# Nanobody design against acyl-coenzyme A thioesterase THEM4

The target is a bacterial acyl-coenzyme A thioesterase, THEM4.

Target sequence: MDSTTAFIDNDYCFACGALNPAGLQLVFEREGEVLVTRFRPSQLHQGWRDVLHGGVQATVFDDLMSNCMFRIHNLSVVTAELTTRFRSPVPLDRELEFRAWRSGGRSPLWELSAECRIQGETGGRPLSSAKGRFMETPTHGR

Starting nanobody, numbered sequentially along the chain: QVQLQESGGGLVQAGGSLRLSCAASGNIFSKNSMGWYRQAPGKEREFVAAISKDGDTNYADSVKGRFTISRDNAKNTVYLQMNSLKPEDTAVYYCASDSKFYWGQGTQVTVSS

The predicted pose of the binder on its target:
Amino acid sequence: MDSTTAFIDNDYCFACGALNPAGLQLVFEREGEVLVTRFRPSQLHQGWRDVLHGGVQATVFDDLMSNCMFRIHNLSVVTAELTTRFRSPVPLDRELEFRAWRSGGRSPLWELSAECRIQGETGGRPLSSAKGRFMETPTHGR
Amino acid sequence: QVQLQESGGGLVQAGGSLRLSCAASGNIFSKNSMGWYRQAPGKEREFVAAISKDGDTNYADSVKGRFTISRDNAKNTVYLQMNSLKPEDTAVYYCASDSKFYWGQGTQVTVSS
């Protein structure tokens, strides 16, 4: 029995739960201290016509930052605060790249930052960004 | 630690069948959902099917009715029965566990037309 890592029961998570047929099915890739997910929204995820819903963006940011703490830093957390800035309309039917990293804080309250860009477009201002504060929780199920 | 090992891939003609297996080490298998994902060259990895520890299943629309996921908790093994295969099913198939925290090395499935 693995005794070292947190166990999370997120099978039905809207963002990354594999068992949720309505969910986004996010998959994560680690690049050093940055966690990455890619997402191609469709009309099913829109807010205003042809624009990705801001709430869906916030959902991706929240899940990505929580998973950054879990997968890179080996800590289970819950969201205490999430601030999202929507700088430019985010299009549908394009592969988006979301990146998150731990940007500050200390146990038990951590600060994370994240950005959304169209995949392959680097530099300049992201289409949207987020900052969050995350509180450590006891590991349960792990 | 968890180790996942896929097997059962190969070359098959369109309309054929394959059965993939994924053996998992340790007792972590019984606590976790298991899933299959696939990645074709130049494309992002995509969800195929998942099965919970209690047997609930979910399938991508593209495979519903053709693929069946199952698990044998006594053998710590998850299976993907793939029927009515199409060339667009060609990909490396990955087994994953624990909300995609653990991944296998992948097994190639090639469906010729």

Every structure and binding outcome here is a computed prediction, and none has been measured.

## Round 1: K31S and Y102T

For K31S with Y102T, the predicted outcome is a loss of affinity. Binder position 31 in CDR1 has no stable contact before or after, and T102 in CDR3 loses only the tyrosine's faint touch on target D2 and T5. Yet the nanobody shifts, breaking hydrogen bonds from its S99 to target N10 and R71, and from its K100 to target C16. The local contacts do not explain this movement, and the starting design remains the running best.

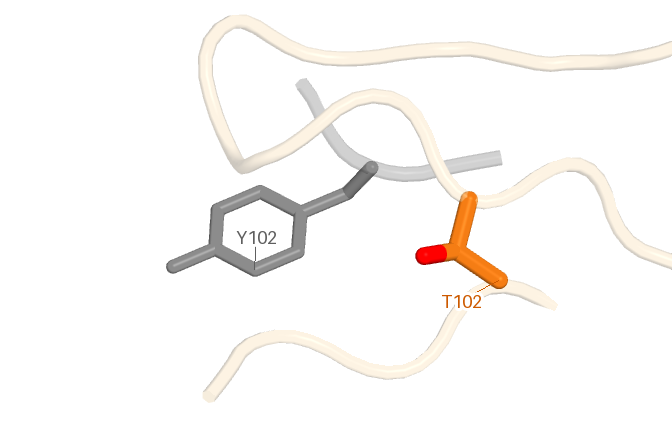
Y102T with the old binder laid onto the new pose, old side chain gray and new orange; target residues, blue in other close-ups, are too distant to appear. These views use one predicted model apiece and draw its polar contacts as dashes; the text goes by what most predictions agree on, which may be fewer bonds.

## Round 2: N32P, S52T, D56A and F101W

Predicted binding after N32P, S52T, D56A and F101W is greatly reduced. In the running best, binder N32 grazes target F7, S52 rests against target L19, D56 hydrogen-bonds to target Y12, and F101 lies against target F70 and R71. The variant cannot be placed reliably, and the loss cannot be assigned to one mutation.

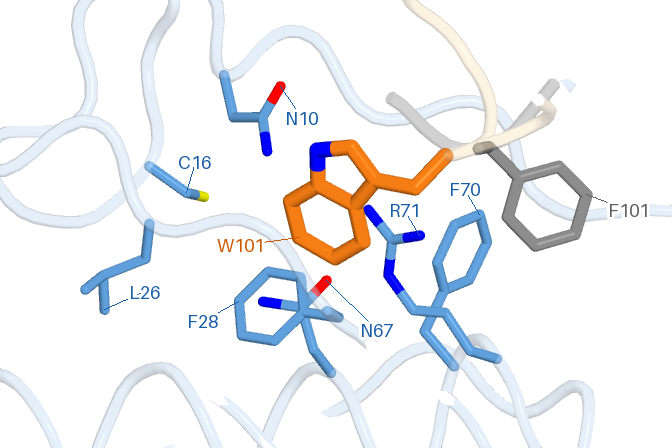
F101W laid onto the earlier pose, with target F28, N67, F70 and R71.

## Round 3: D98N, S99P, K100T and F101Y

Evaluated together, the CDR3 mutations D98N, S99P, K100T and F101Y hurt predicted binding. Binder N98 gains a hydrogen bond to the backbone of target I8, and Y101 preserves the aromatic packing. However, P99 loses the serine's bonds to target N10 and R71. T100 keeps its backbone bond to target R71 but gives up the lysine's contacts with target C16, L26 and V27. These losses plausibly outweigh the gain.

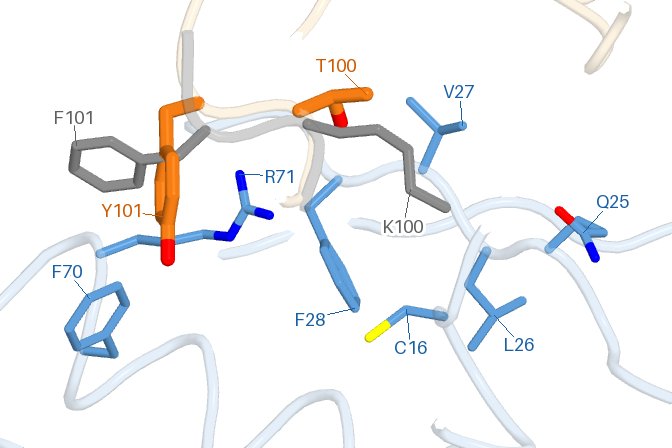
K100T and F101Y with target C16, L26, V27, F70 and R71.

## Round 4: D56E

Modelled engagement of the target by the D56E variant wanes. Either acid at this CDR2 position hydrogen-bonds to target Y12, so the contacts do not explain the result. The longer, more flexible glutamate may pay more to hold the same bond.

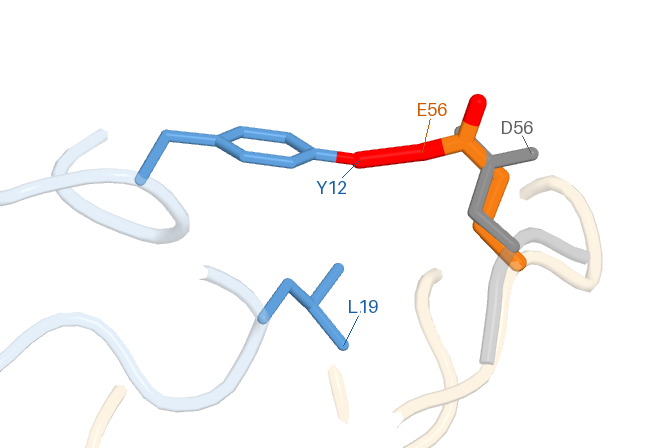
D56E with target Y12 and L19.

## Round 5: S99N

For S99N, the predicted outcome is a gain of affinity. This CDR3 residue keeps its backbone hydrogen bond to target R71 and loses the serine's bond to target N10. No new contact accounts for the gain, although the result suggests that the serine's bond is dispensable. S99N joins the running best.

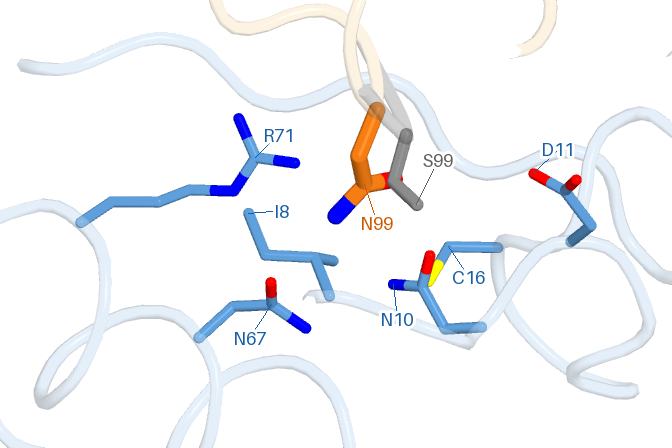
S99N with target I8, N10, D11 and R71.

## Round 6: S33Y, N58L, N99Q and F101L

After S33Y, N58L, N99Q and F101L, predicted binding falls sharply, and no dependable pose emerges. In the running best, S33 in CDR1 hydrogen-bonds to target D11, while N58 in CDR2 bonds to the backbone of target A18 and nestles against target L19 and P21. Tyrosine may be too bulky for the first site, and a leucine side chain cannot hydrogen-bond at the second, but neither effect is isolated.

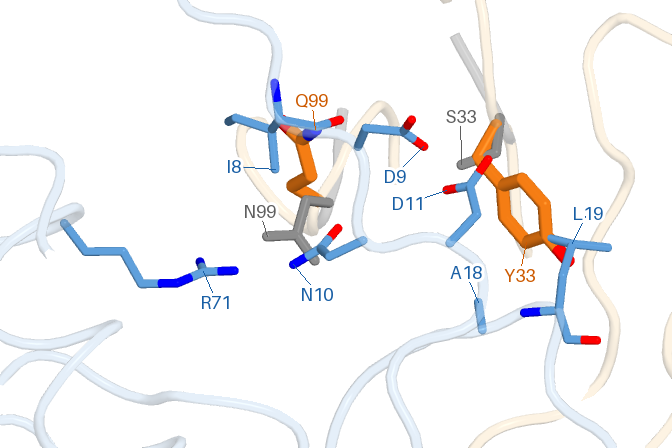
N99Q and S33Y laid onto the earlier pose, with target N10, D11, A18 and R71.

## Round 7: S33N, N58T, N99H and K100R

Taken together, S33N, N58T, N99H and K100R badly hurt computed binding. The original residues hydrogen-bond to target D11, A18, R71, C16 and L26, whereas the variant has no trustworthy placement. All the replacements are polar, which suggests that side-chain length and geometry matter as well as polarity.

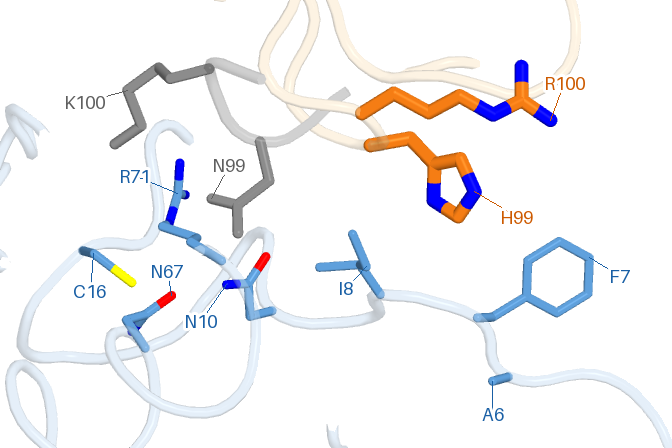
K100R and N99H laid onto the earlier pose, with target F7, N10, C16 and R71.

## Round 8: N58M and F101W

With N58M and F101W, predicted engagement drops steeply, and the pose becomes uncertain. Methionine lacks the amide that binder N58 offers the backbone of target A18. Tryptophan adds bulk where binder F101 meets target F70 and R71. Either could be responsible.

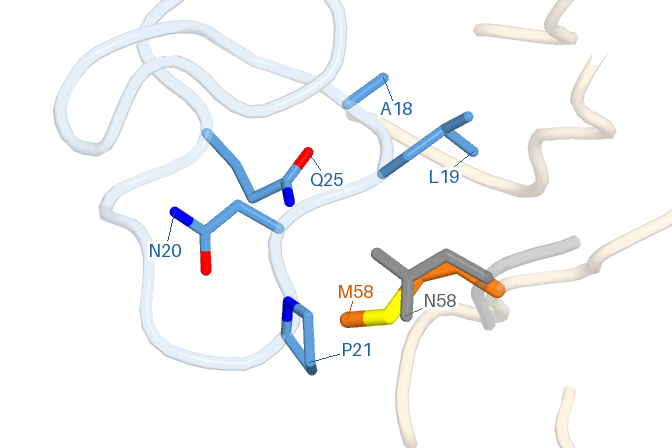
N58M with target A18, L19, N20, P21 and Q25.

## Round 9: D56S, N58G, N99Y and K100F

For D56S, N58G, N99Y and K100F, the predicted outcome is a large loss of affinity. The CDR2 mutations trim side chains that bond to target Y12 and A18. In CDR3, two aromatic rings arrive, one replacing the lysine that bonds to the backbones of target C16 and L26. Lost polar contacts are a plausible cause, though there is no reliable pose to confirm it.

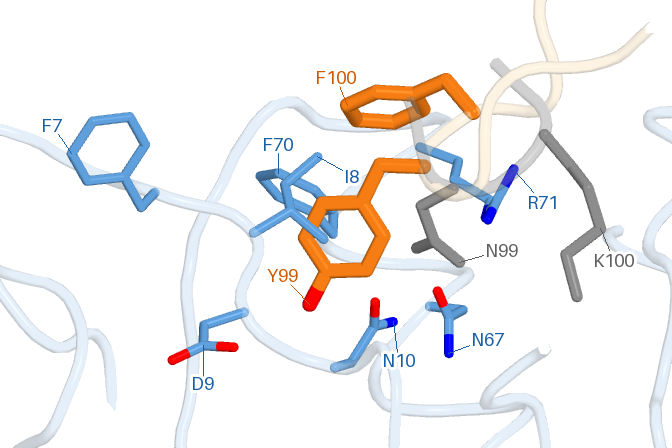
K100F and N99Y laid onto the earlier pose, with target F7, N10, F70 and R71.

## Round 10: D98N and Y102D

Predicted binding after D98N and Y102D is improved. Neither position has a stable contact beforehand, and D102 still has none, but binder N98 now hydrogen-bonds to target D11. A neutral amide probably suits that acidic neighbor better than aspartate does.

In the binder framework, R45 gains a salt bridge to target E29, and E44 is no longer close to the like charge of target E95. Both mutations enter the running best, with their separate contributions unknown.

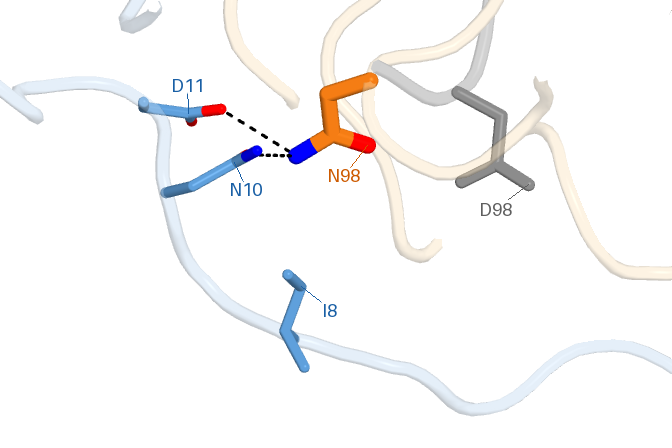
D98N with target I8, N10 and D11.

## Round 11: N32S, S52I, N58G and N99R

Evaluated as a set, N32S, S52I, N58G and N99R severely hurt predicted binding. In the running best, binder N32 and N99 now both lean on target F7, while S52 and N58 hold the target loop around L19. The mutations disturb both patches, with glycine removing the side chain that bonds to target A18. The variant has no credible pose from which to separate these effects.

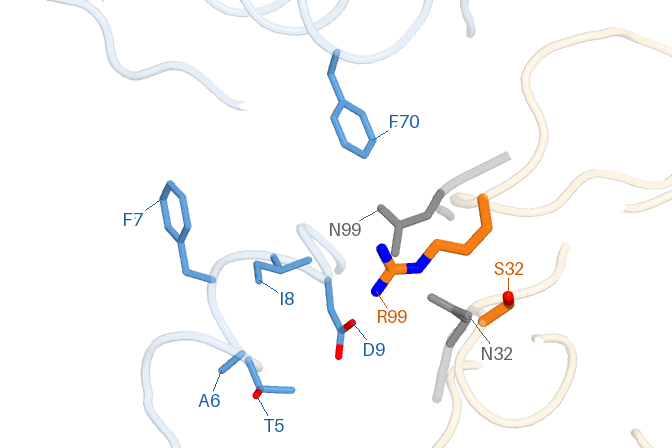
N99R and N32S with target T5, F7, I8 and F70.

## Round 12: K100T

Modelled engagement by the K100T variant persists essentially unchanged. Binder K100 has no lasting target contact in the current running best, so there is probably little to lose by shortening it. T100 makes a backbone hydrogen bond to target R71 without a clear benefit, and the running best keeps its lysine.

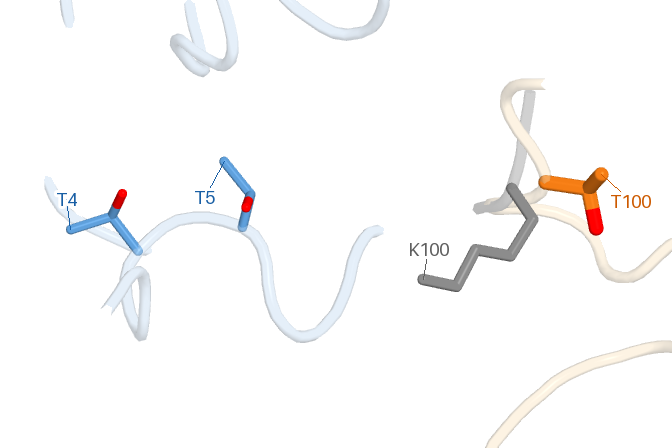
K100T with target T4 and T5.

## Round 13: I51V, N98G, K100D and F101L

For I51V, N98G, K100D and F101L, the predicted outcome is lower affinity. Binder L101 reaches target F28, E29 and L35 as well as R71, the phenylalanine's partner. However, G98 loses the hydrogen bond to target D11, and both it and D100 merely brush target R71. Position 51 in CDR2 grazes target L19 either way. The lost bond or a more flexible CDR3 may outweigh the broader packing.

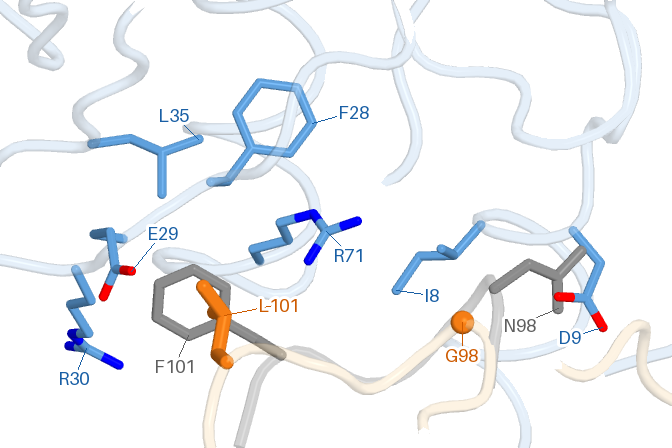
F101L and N98G with target I8, F28, E29, L35 and R71.

## Round 14: A50L, T57S, N98G and F101T

After A50L, T57S, N98G and F101T, expected binding is much reduced. In CDR2, L50 meets target L19 and P21 instead of A18, while position 57 remains marginal. G98 loses the bond to target D11, and T101 loses the packing against target R71. The nanobody moves, separating its S33, Y37 and E44 from target D11, V27 and R38, respectively. Crowding by the larger leucine is one possible cause, and a loosened CDR3 is another.

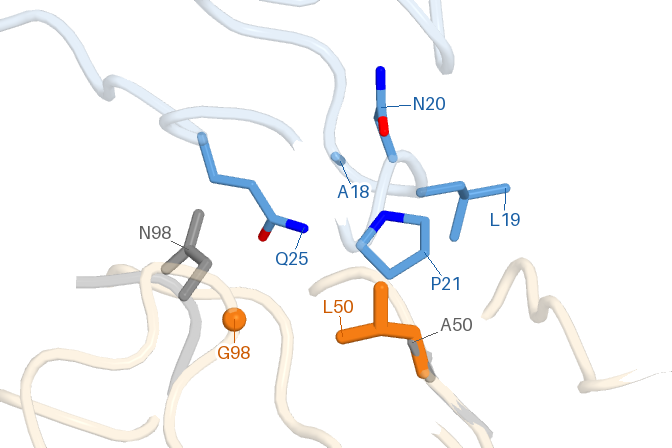
A50L and N98G with the old binder laid onto the new pose, showing target A18, L19, P21 and Q25.

## Round 15: K31R, S52A, N58Q and F101N

In combination, K31R, S52A, N58Q and F101N greatly hurt modelled binding and leave the pose unresolved. Binder K31 only skims target F7, so the other mutations are likelier causes. Alanine removes a hydroxyl beside target L19, glutamine lengthens the side chain that bonds to target A18, and asparagine replaces the ring lying against target R71.

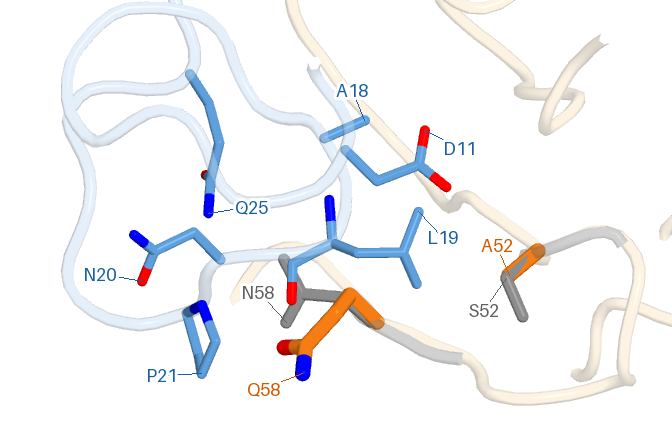
N58Q and S52A laid onto the earlier pose, with target D11, A18, L19 and P21.

## Round 16: K31W and S52V

Predicted engagement by the variant carrying K31W and S52V weakens sharply, with no convincing placement. Binder S52 sits against target L19, where a branched valine may fit poorly. Variants containing threonine, isoleucine or the smaller alanine also fare badly, so serine's size and hydroxyl may both matter. None isolates position 52, however, and here the bulky W31 near target F7 could contribute.

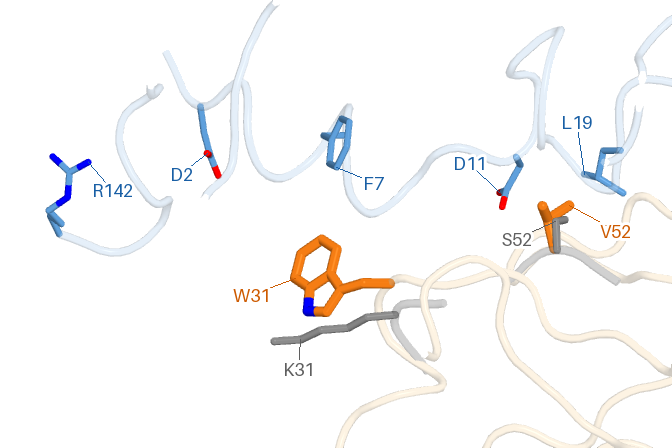
S52V and K31W with target D2, F7, D11 and L19.

## Round 17: N32Y, K100T, F101I and D102Y

For N32Y, K100T, F101I and D102Y, the predicted outcome is a gain of affinity. Binder Y32 keeps the contact with target F7, now between two aromatic residues. I101 retains packing against target R71 and adds both packing and a backbone-to-backbone hydrogen bond with target R30, which the restored Y102 also contacts. The backbones of binder T100 and N98 bond to target R71.

The gain comes despite lost salt bridges from binder E44 and R45 to target R38 and E29, and despite E44 returning beside target E95. The new hold on target R30 is a plausible explanation, but only K100T has been tried alone, with little effect. All four mutations are carried forward.

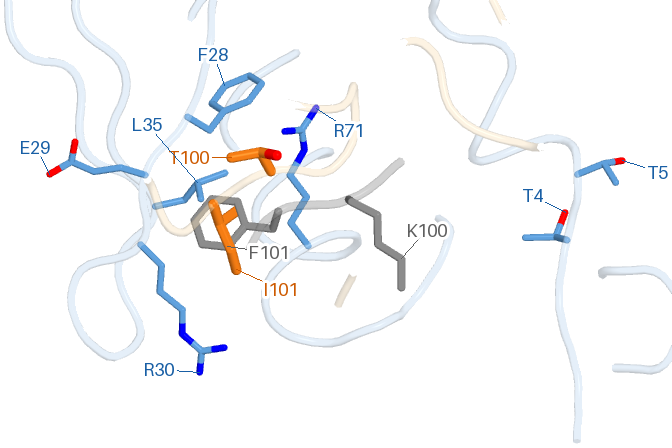
F101I and K100T with target F28, E29, R30, L35 and R71.

## The final design and what the target wants

The round 17 design is the best overall, with a confidently modelled interface and far better predicted binding than the start. It carries N32Y, D98N, S99N, K100T and F101I, with position 102 back at tyrosine.

Final sequence: QVQLQESGGGLVQAGGSLRLSCAASGNIFSKYSMGWYRQAPGKEREFVAAISKDGDTNYADSVKGRFTISRDNAKNTVYLQMNSLKPEDTAVYYCASNNTIYWGQGTQVTVSS

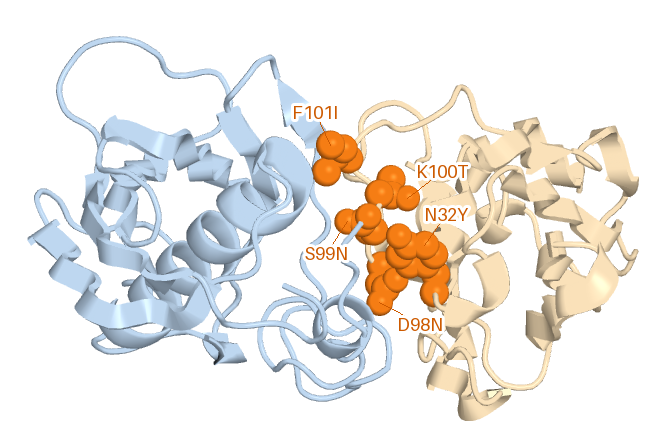
The whole final complex, with the target pale blue, the binder pale orange and side chains that differ from the start as orange spheres.

The predictions favor keeping CDR2 compact against the target loop from A18 to P21: small residues at binder A50 and S52, and asparagine at 58 to bond to the target backbone. Every variant without a reliable pose changes S52 or N58, though always alongside other mutations. Short polar side chains serve nearby, with binder S33 bonding to target D11 and D56 to target Y12. Binder Y32 supplies a ring against target F7, while framework aromatics Y37 and W103 cover target V27, and F47 covers target Q25.

In CDR3, the predictions favor neutral amides at 98 and 99. Binder N98 finishes bonded to target I8, N10 and R71, whereas the benefit of N99 is isolated but unexplained. Position 100 accepts lysine or threonine in the later background. A hydrophobic I101 and an aromatic Y102 suit the target patch formed by R30 and R71.

The predictions argue against replacing binder S52 or N58, or lengthening D56 to glutamate. With less certainty, because these mutations come only in combinations, they also disfavor bulk at binder positions 33 and 50, glycine at 98, proline at 99, and tryptophan or a small polar residue at 101.